Mutating a nanobody against a TetR family regulator

The target is a TetR family transcriptional regulator from Sandaracinus amylolyticus, possibly a single domain of the full protein.

Target sequence: MVEMLEASRDALVATATRAVDREPLQGAPSYSRDDLAQMVDGFLHVLRERADARSDDAYEFYIDTVIPGLVAQGSSPESIVHGTVAWCARVMVLATRGLPHPDDTVELDWLAAFFAGYVRDIANSAFRAARK

The binder is a nanobody (VHH), numbered sequentially along its chain rather than by an antibody scheme.

Starting sequence: QVQLQESGGGLVQPGGSLRLSCAASGFTVSEAHMRWYRQAPGEEREFVAFIMLSGGYTNYADSVKGRFTISRDNGKNTLYLQMNSLKPEDTAVYFCVALLRNFRLSWGQGTQVTVSS

This is the structural model for those sequences.
Amino acid sequence: MVEMLEASRDALVATATRAVDREPLQGAPSYSRDDLAQMVDGFLHVLRERADARSDDAYEFYIDTVIPGLVAQGSSPESIVHGTVAWCARVMVLATRGLPHPDDTVELDWLAAFFAGYVRDIANSAFRAARK
Amino acid sequence: QVQLQESGGGLVQPGGSLRLSCAASGFTVSEAHMRWYRQAPGEEREFVAFIMLSGGYTNYADSVKGRFTISRDNGKNTLYLQMNSLKPEDTAVYFCVALLRNFRLSWGQGTQVTVSS
């Protein structure tokens, strides 16, 4: 799964670019295509670290510090969660279209479980920051 | 190669001040989320201060609010921690940490701050 998504990097960048162009996150800076490409690379890095059972330090830094910063700069928790879910859904579509065999659904289940935790962690951090 | 080098630690009296520096190479400090941590002997690392990559947002641990200020100088590619009204409980090794846009982490080696009479 992670290898296939890594090979689909350009499609992920194009997806992120279209999503930001259509629905910019309120309170977030304007992102260049290079910025979005680096953010996609960061997402793929977190997936690789998780798949290889390595450190979650970058993920936790992002959840615990960066997400509250976005709220403080004017992004609503609802918009952050909506954008996260929309991103996760688009990645699932790309992952499904990349499957060579029906038995690859086990890897989709792994990815879905990761996204469920990611959406939960994002939501908890963003709504906690908004109550401050 | 991404590197962070802390400096400016030392021995200081209670109520004194220090400014820590974290010189960055291999990336631009304004393009990373940056934090200061500290670690006292026998303790886990503790969050101290954060500056968001695009600037404008900073946050602090409750124990240092009003006493410490995080800042950066883009011309010197350096992150700072101004530490005022220092207390014995501020004694620790202080580390700077960068989270780049591609979620790579970089850690400094740390600088010792000792607050003692």
């Amino acid at each position: 799964m992670v290898e296939m998504l890594e090979a689909s990097r350009d499609a992920l960048v194009a997806t992120a670019t279209r999503a930001v162009d259509r629905e910019p996150l309120q309170g977030a800076p304007s992102y260049s295509r290079d910025d979005l490409a680096q953010m996609v690379d960061g997402f793929l890095h977190v997936l690789r670290e998780r798949a290889d059972a390595r450190s979650d330090d970058a993920y936790e830094f992002y959840i615990d510090t960066v997400i509250p910063g976005l709220v403080a700069q004017g992004s609503s928790p609802e918009s952050i969660v909506h954008g996260t879910v929309a991103w996760c859904a688009r990645v699932m579509v790309l992952a499904t279209r990349g499957l060579p065999h029906p038995d690859d659904t086990v890897e989709l289940d792994w990815l879905a479980a990761f996204f469920a935790g990611y959406v939960r962690d994002i939501a908890n951090s963003a709504f906690r920051a908004a109550r401050k | 190669q991404v590197q962070l080098q802390e400096s400016g630690g030392g021995l200081v009296q209670p109520g004194g001040s220090l400014r820590l520096s974290c010189a960055a190479s291999g990336f631009t400090v304004s393009e990373a989320h940056m934090r200061w941590y500290r670690q006292a002997p026998g303790e886990e690392r503790e969050f101290v201060a954060f500056i968001m990559l695009s600037g404008g947002y900073t946050n602090y641990a409750d124990s240092v609010k009003g006493r410490f200020t995080i800042s950066r100088d883009n011309g010197k590619n350096t992150l700072y921690l101004q530490m005022n009204s220092l207390k014995p409980e501020d004694t620790a090794v202080y580390f700077c940490v960068a989270l780049l846009r591609n979620f790579r982490l970089s850690w400094g080696q740390g600088t010792q701050v000792t607050v003692s009479s």

The site is almost entirely helical. Target residues F61, Y62, T65 and V66 form a largely nonpolar centre, with A58 and D57 beside it. G69, L70, A72 and Q73 face the binder's CDR2, while a stretch running from D35 to V46 faces CDR3. All structures and binding outcomes here come from computation, and none has been measured.

1. Against the target, N102→R and L105→I together are predicted to make for a far worse binder. Both positions are in CDR3. Beforehand, N102 only grazes target Q38, D41, G42 and H45, while L105 rests on target D57, A58 and F61. The mutant has no reliable pose, so its new contacts cannot be read. A long arginine may be hard to accommodate so near the helix, but the two mutations are not separated here.

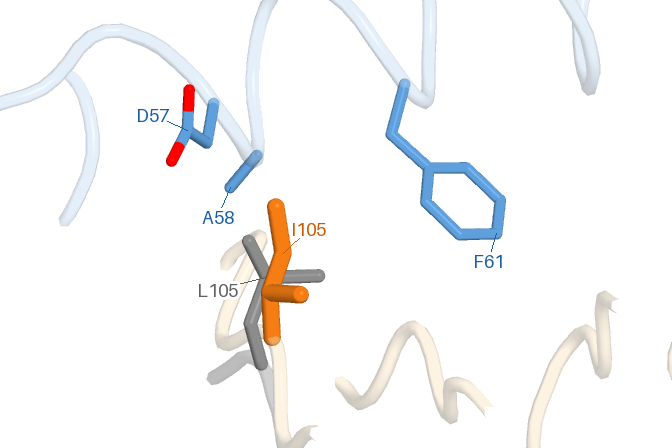
L105→I, laid onto the earlier design's pose beside target D57, A58 and F61, with the old side chain in gray, the new one in orange and target residues in blue. The close-ups each come from a single predicted structure, whose polar contacts are dashed; some don't hold up in repeat predictions, and the text doesn't count them.

2. The predicted effect of F50→L on target engagement is a large reduction. F50, in CDR2, lies against target F61, T65 and V66 at the centre of the site, and with leucine the model cannot place the binder with confidence. Leucine is still hydrophobic, but it is shorter and lacks a flat face. Because this is a lone mutation, it suggests that the position needs the size or shape of an aromatic ring.

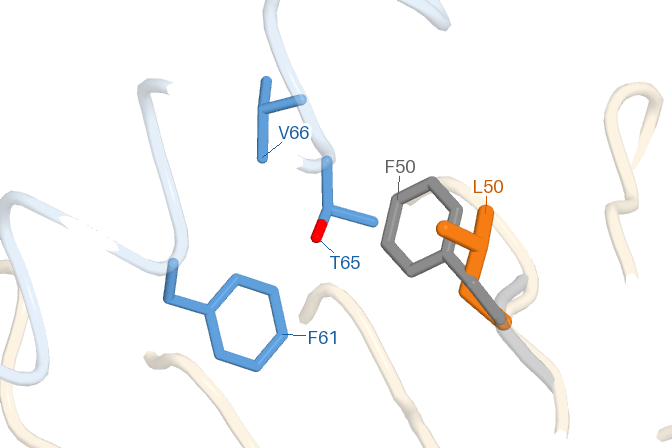
F50→L, laid onto the earlier design's pose, with target F61, T65 and V66.

3. After Y57→T and F103→D, the binder is expected to show a large loss in affinity relative to the best design so far. Its Y57, in CDR2, had covered target G69, A72 and Q73, and its F103, in CDR3, had sat among target G42, V46, A58 and Y62. No dependable complex emerges for the mutant. The aspartate is the likelier cause, since burying a charge among nonpolar groups strips away its water with little in return, though neither mutation is tested alone.

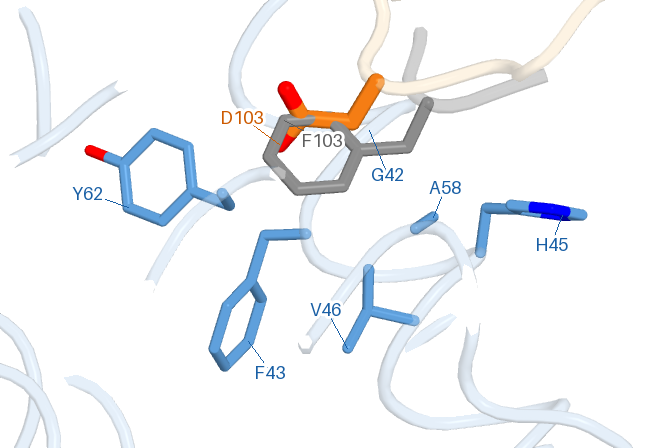
F103→D among target G42, F43, H45, V46, A58 and Y62.

4. The pair Y57→I and R101→K is predicted to be affinity-neutral. Isoleucine only brushes target G69, A72 and Q73, where tyrosine lay firmly, and binder F50 loses touch with target V66. In CDR3, lysine keeps the salt bridge that arginine made to target D35 and still leans on target Q38. Either positive side chain seems able to serve here, and the ring at binder position 57 looks dispensable. With no gain, the starting design stays in place.

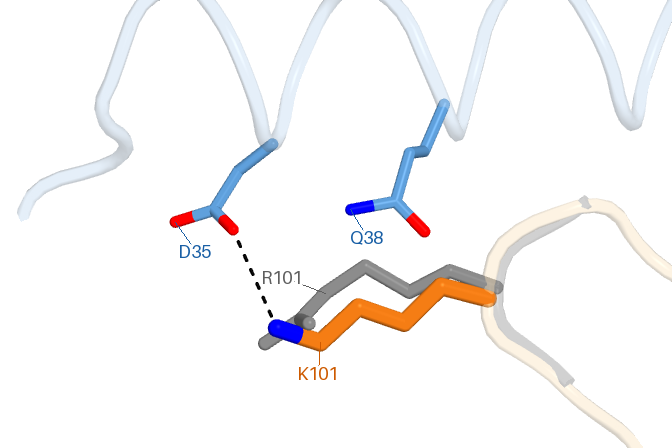
R101→K beside target D35 and Q38.

5. Combining R35→Y with R101→K makes for a far weaker binder in the prediction. Binder R35, in CDR1, had pressed against target F61 and T65 and hydrogen-bonded to T65, while R101 paired with target D35. The mutant's placement is too uncertain to give contacts. Since the lysine was tolerated in mutant 4, suspicion falls on the tyrosine, whose broad, rigid ring may not fit where a flexible arginine did.

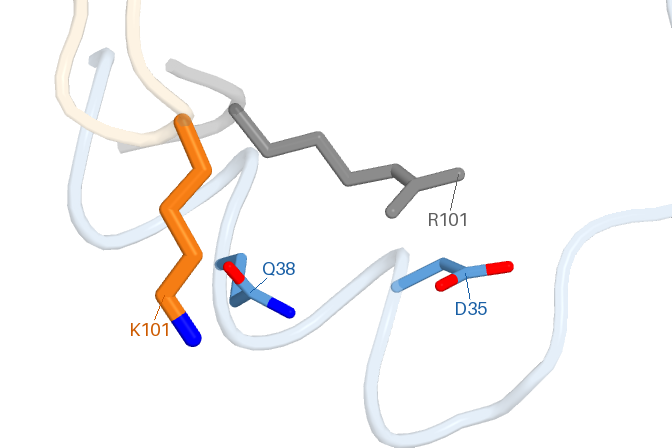
R101→K, laid onto the earlier design's pose, with target D35 and Q38.

6. With H33→Y, modelled target engagement is comparable to that of the best design so far. This CDR1 position touches target F61 and V66 both before and after the mutation. One flat ring apparently does the job of the other, and the larger tyrosine finds no new partner. Histidine is retained.

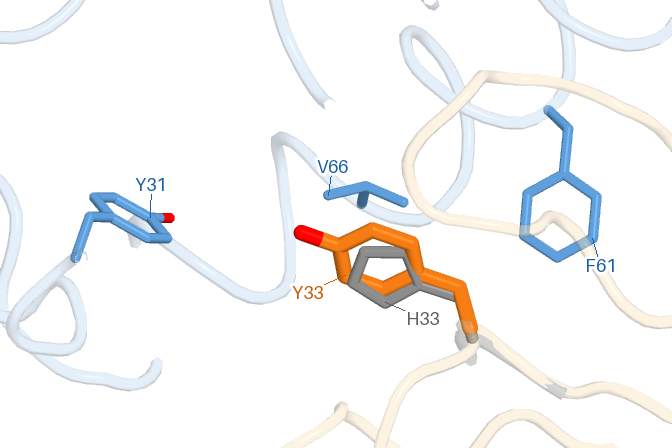
H33→Y near target Y31, F61 and V66.

7. After L105→D, the computed affinity falls far below that of the best design so far. The leucine had lain across target D57, A58 and F61, and without it no trustworthy pose is found. Aspartate both removes a hydrophobic surface and brings a negative charge close to target D57. Either effect could account for the loss.

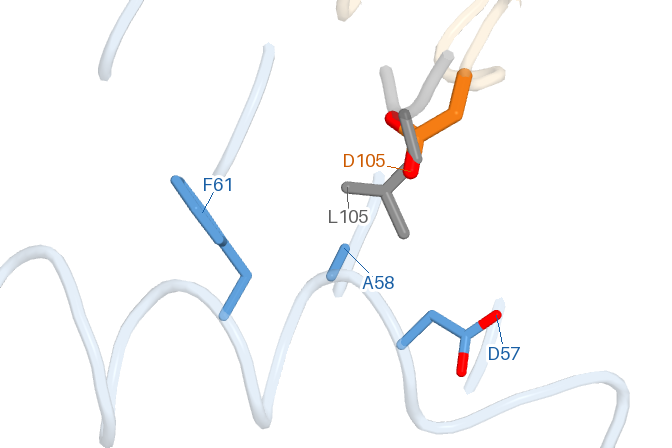
L105→D next to target D57, A58 and F61.

8. M52→F comes out as affinity-neutral in the model. The CDR2 methionine sits on target G69 and L70, and phenylalanine keeps these contacts while also reaching target Q73. Meanwhile, binder F50 no longer meets target V66. The gain and loss may offset each other, and the mutation is not carried forward.

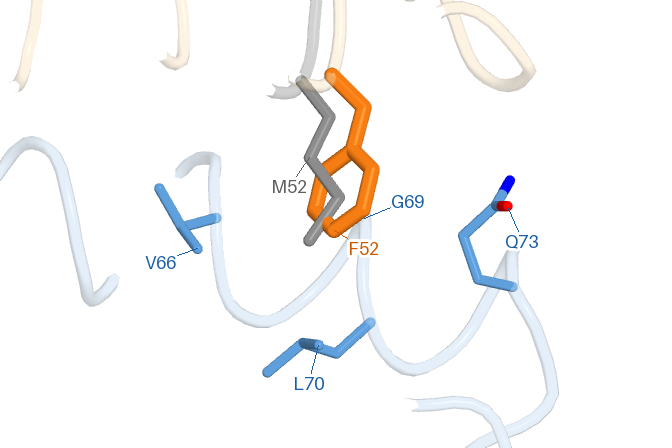
M52→F with target V66, G69, L70 and Q73.

9. Against the target, Y57→D is predicted to leave the binder essentially unchanged. Aspartate gives up the tyrosine's contacts with target G69 and A72 and keeps only Q73, while binder V97 comes to touch target F61. That even a small, charged residue is accepted suggests an exposed, forgiving edge of the interface. It also strengthens the case against F103→D in mutant 3. Tyrosine stays.

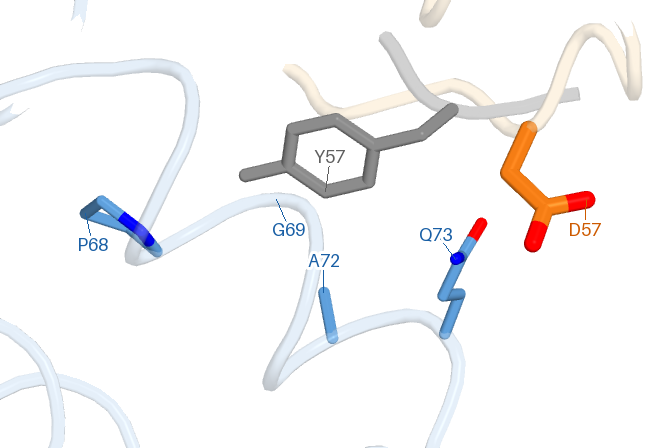
Y57→D near target P68, G69, A72 and Q73.

10. The computed effect of F103→M is improved target engagement. Methionine touches the same target residues as phenylalanine did, G42, V46, A58 and Y62, so the contacts alone do not explain the gain. A plausible reading is that a flexible hydrophobic chain settles into this recess more comfortably than a rigid ring. This mutant becomes the best design so far.

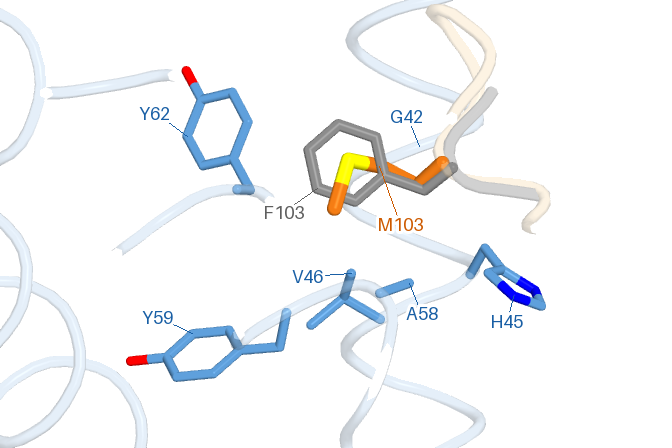
F103→M among target G42, H45, V46, A58, Y59 and Y62.

11. After M52→F, L53→W, R101→K and M103→F, the binder is expected to lose affinity relative to the best design so far. F52 adds target V66 to its contacts as binder F50 loses it, and W53 reaches target P29 from a CDR2 position that had no stable partner. K101 keeps the salt bridge to target D35 but drops the arginine's contact with target M39, and F103 misses target A58, which methionine touched. Undoing the gain of mutant 10 probably contributes, although the other mutations may too. None is kept.

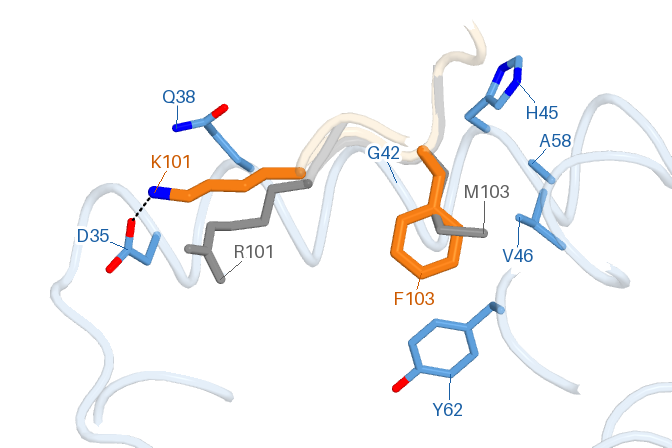
M103→F and R101→K with target D35, Q38, G42, H45, V46, A58 and Y62.

12. Taken together, F50→Y and R104→I are predicted to be affinity-enhancing. Y50 keeps an aromatic ring on target F61 and T65 but no longer touches V66. In CDR3, I104 makes no lasting contact where arginine lay against target H45, and binder S54 loses a hydrogen bond to target Q73. These changes are all losses and do not account for the improvement, nor can either mutation be credited alone. Both pass into the best design so far.

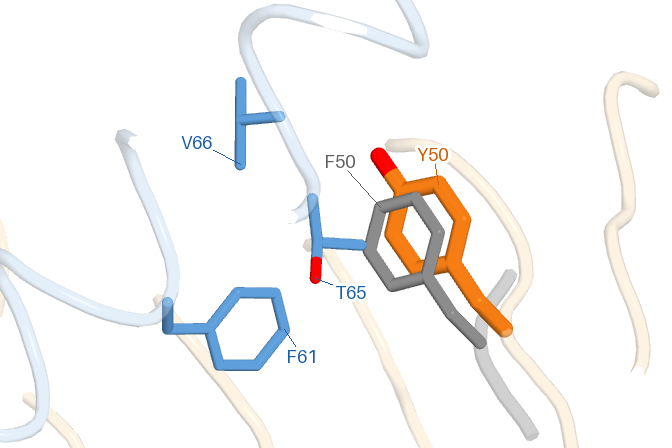
F50→Y against target F61, T65 and V66.

13. The set R35→A, S54→D, I104→R and L105→I makes for a better binder in the prediction. Binder A35 still touches target F61 but gives up T65 and its hydrogen bond, and position 54 in CDR2 has no consistent partner before or after. The restored R104 lies against target H45 and hydrogen-bonds to it. I105 keeps target D57 and A58 but leaves F61.

Two framework residues of the binder also join in: Y37 meets target F61, and W107 hydrogen-bonds to target D57. The small alanine may let the framework draw closer, though no single mutation is isolated. Isoleucine at 105 is acceptable in this setting, which points tentatively to N102→R as the trouble in mutant 1. All four mutations are carried forward.

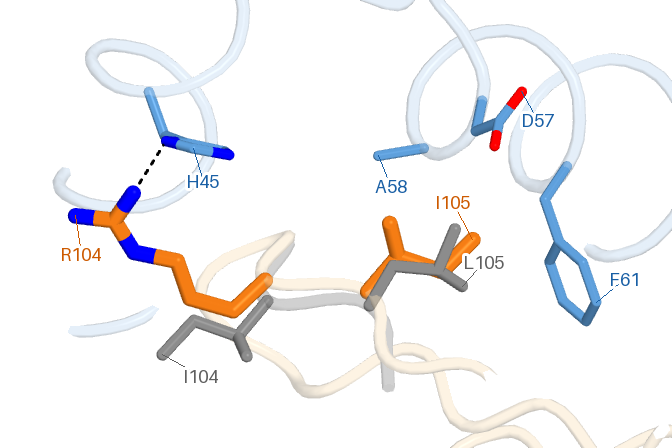
L105→I and I104→R with target H45, D57, A58 and F61.

14. With Y57→A, L99→N, R101→V and R104→F, predicted target engagement drops sharply below that of the best design so far. Previously, binder Y57 covered target G69, A72 and Q73, and L99 in CDR3 nestled against target A58, F61 and Y62. R101 held the salt bridge to target D35, and R104 the hydrogen bond to target H45. The mutant yields no credible pose. Positions 57 and 104 have tolerated other residues, so the polar asparagine in the nonpolar centre and the lost charge at 101 are the likelier causes.

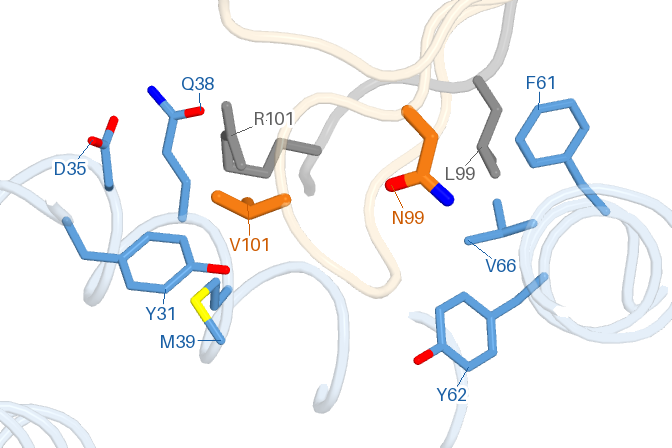
R101→V and L99→N with target Y31, D35, Q38, M39, F61, Y62 and V66.

15. After M52→N and R101→E, the modelled binder shows a large loss in affinity relative to the best design so far. N52 trades methionine's packing on target G69, L70 and Q73 for a hydrogen bond to Q73. E101 loses the salt bridge to target D35 and only skims target Q38, M39 and G42. Repulsion from D35 and the loss of hydrophobic cover over L70 are both plausible reasons, and this mutant cannot distinguish them.

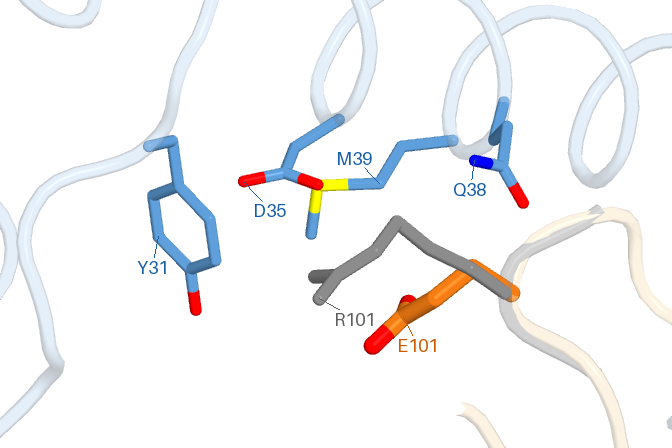
R101→E near target Y31, D35, Q38 and M39.

The best design overall is mutant 13, which differs from the start by R35→A, F50→Y, S54→D, F103→M and L105→I. It is predicted to bind far better than the starting nanobody, with a confidently modelled interface that also includes a salt bridge from framework R45 to target D57.

Final sequence: QVQLQESGGGLVQPGGSLRLSCAASGFTVSEAHMAWYRQAPGEEREFVAYIMLDGGYTNYADSVKGRFTISRDNGKNTLYLQMNSLKPEDTAVYFCVALLRNMRISWGQGTQVTVSS

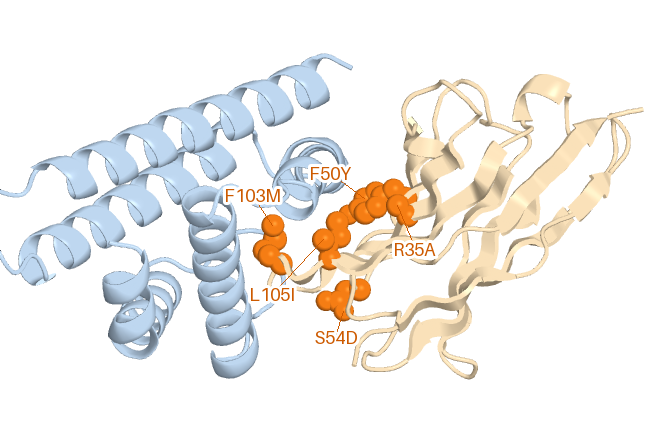
The whole final complex, with the target in pale blue, the binder in pale orange and the side chains that differ from the start as orange spheres.

The predictions favor a binder that covers the nonpolar surface around target F61 and Y62. That means an aromatic ring at binder position 50, leucine or isoleucine at 105, and methionine in preference to phenylalanine at 103, the only gain traced to a single mutation. Leucine at 99 and a sizeable hydrophobic residue at 52 also appear useful, although their polar replacements were tried only alongside other mutations.

At the rim, the predictions favor arginine or lysine at binder position 101, facing target D35. Binder position 33 accepts histidine or tyrosine, and 57 and 104 allow quite different side chains. Position 35 does well with alanine in the final combination. The clearest things to avoid are leucine at 50 and aspartate at 105. Evidence from combined mutations also argues against aspartate at 103, tyrosine at 35, arginine at 102, and losing or reversing the positive charge at 101.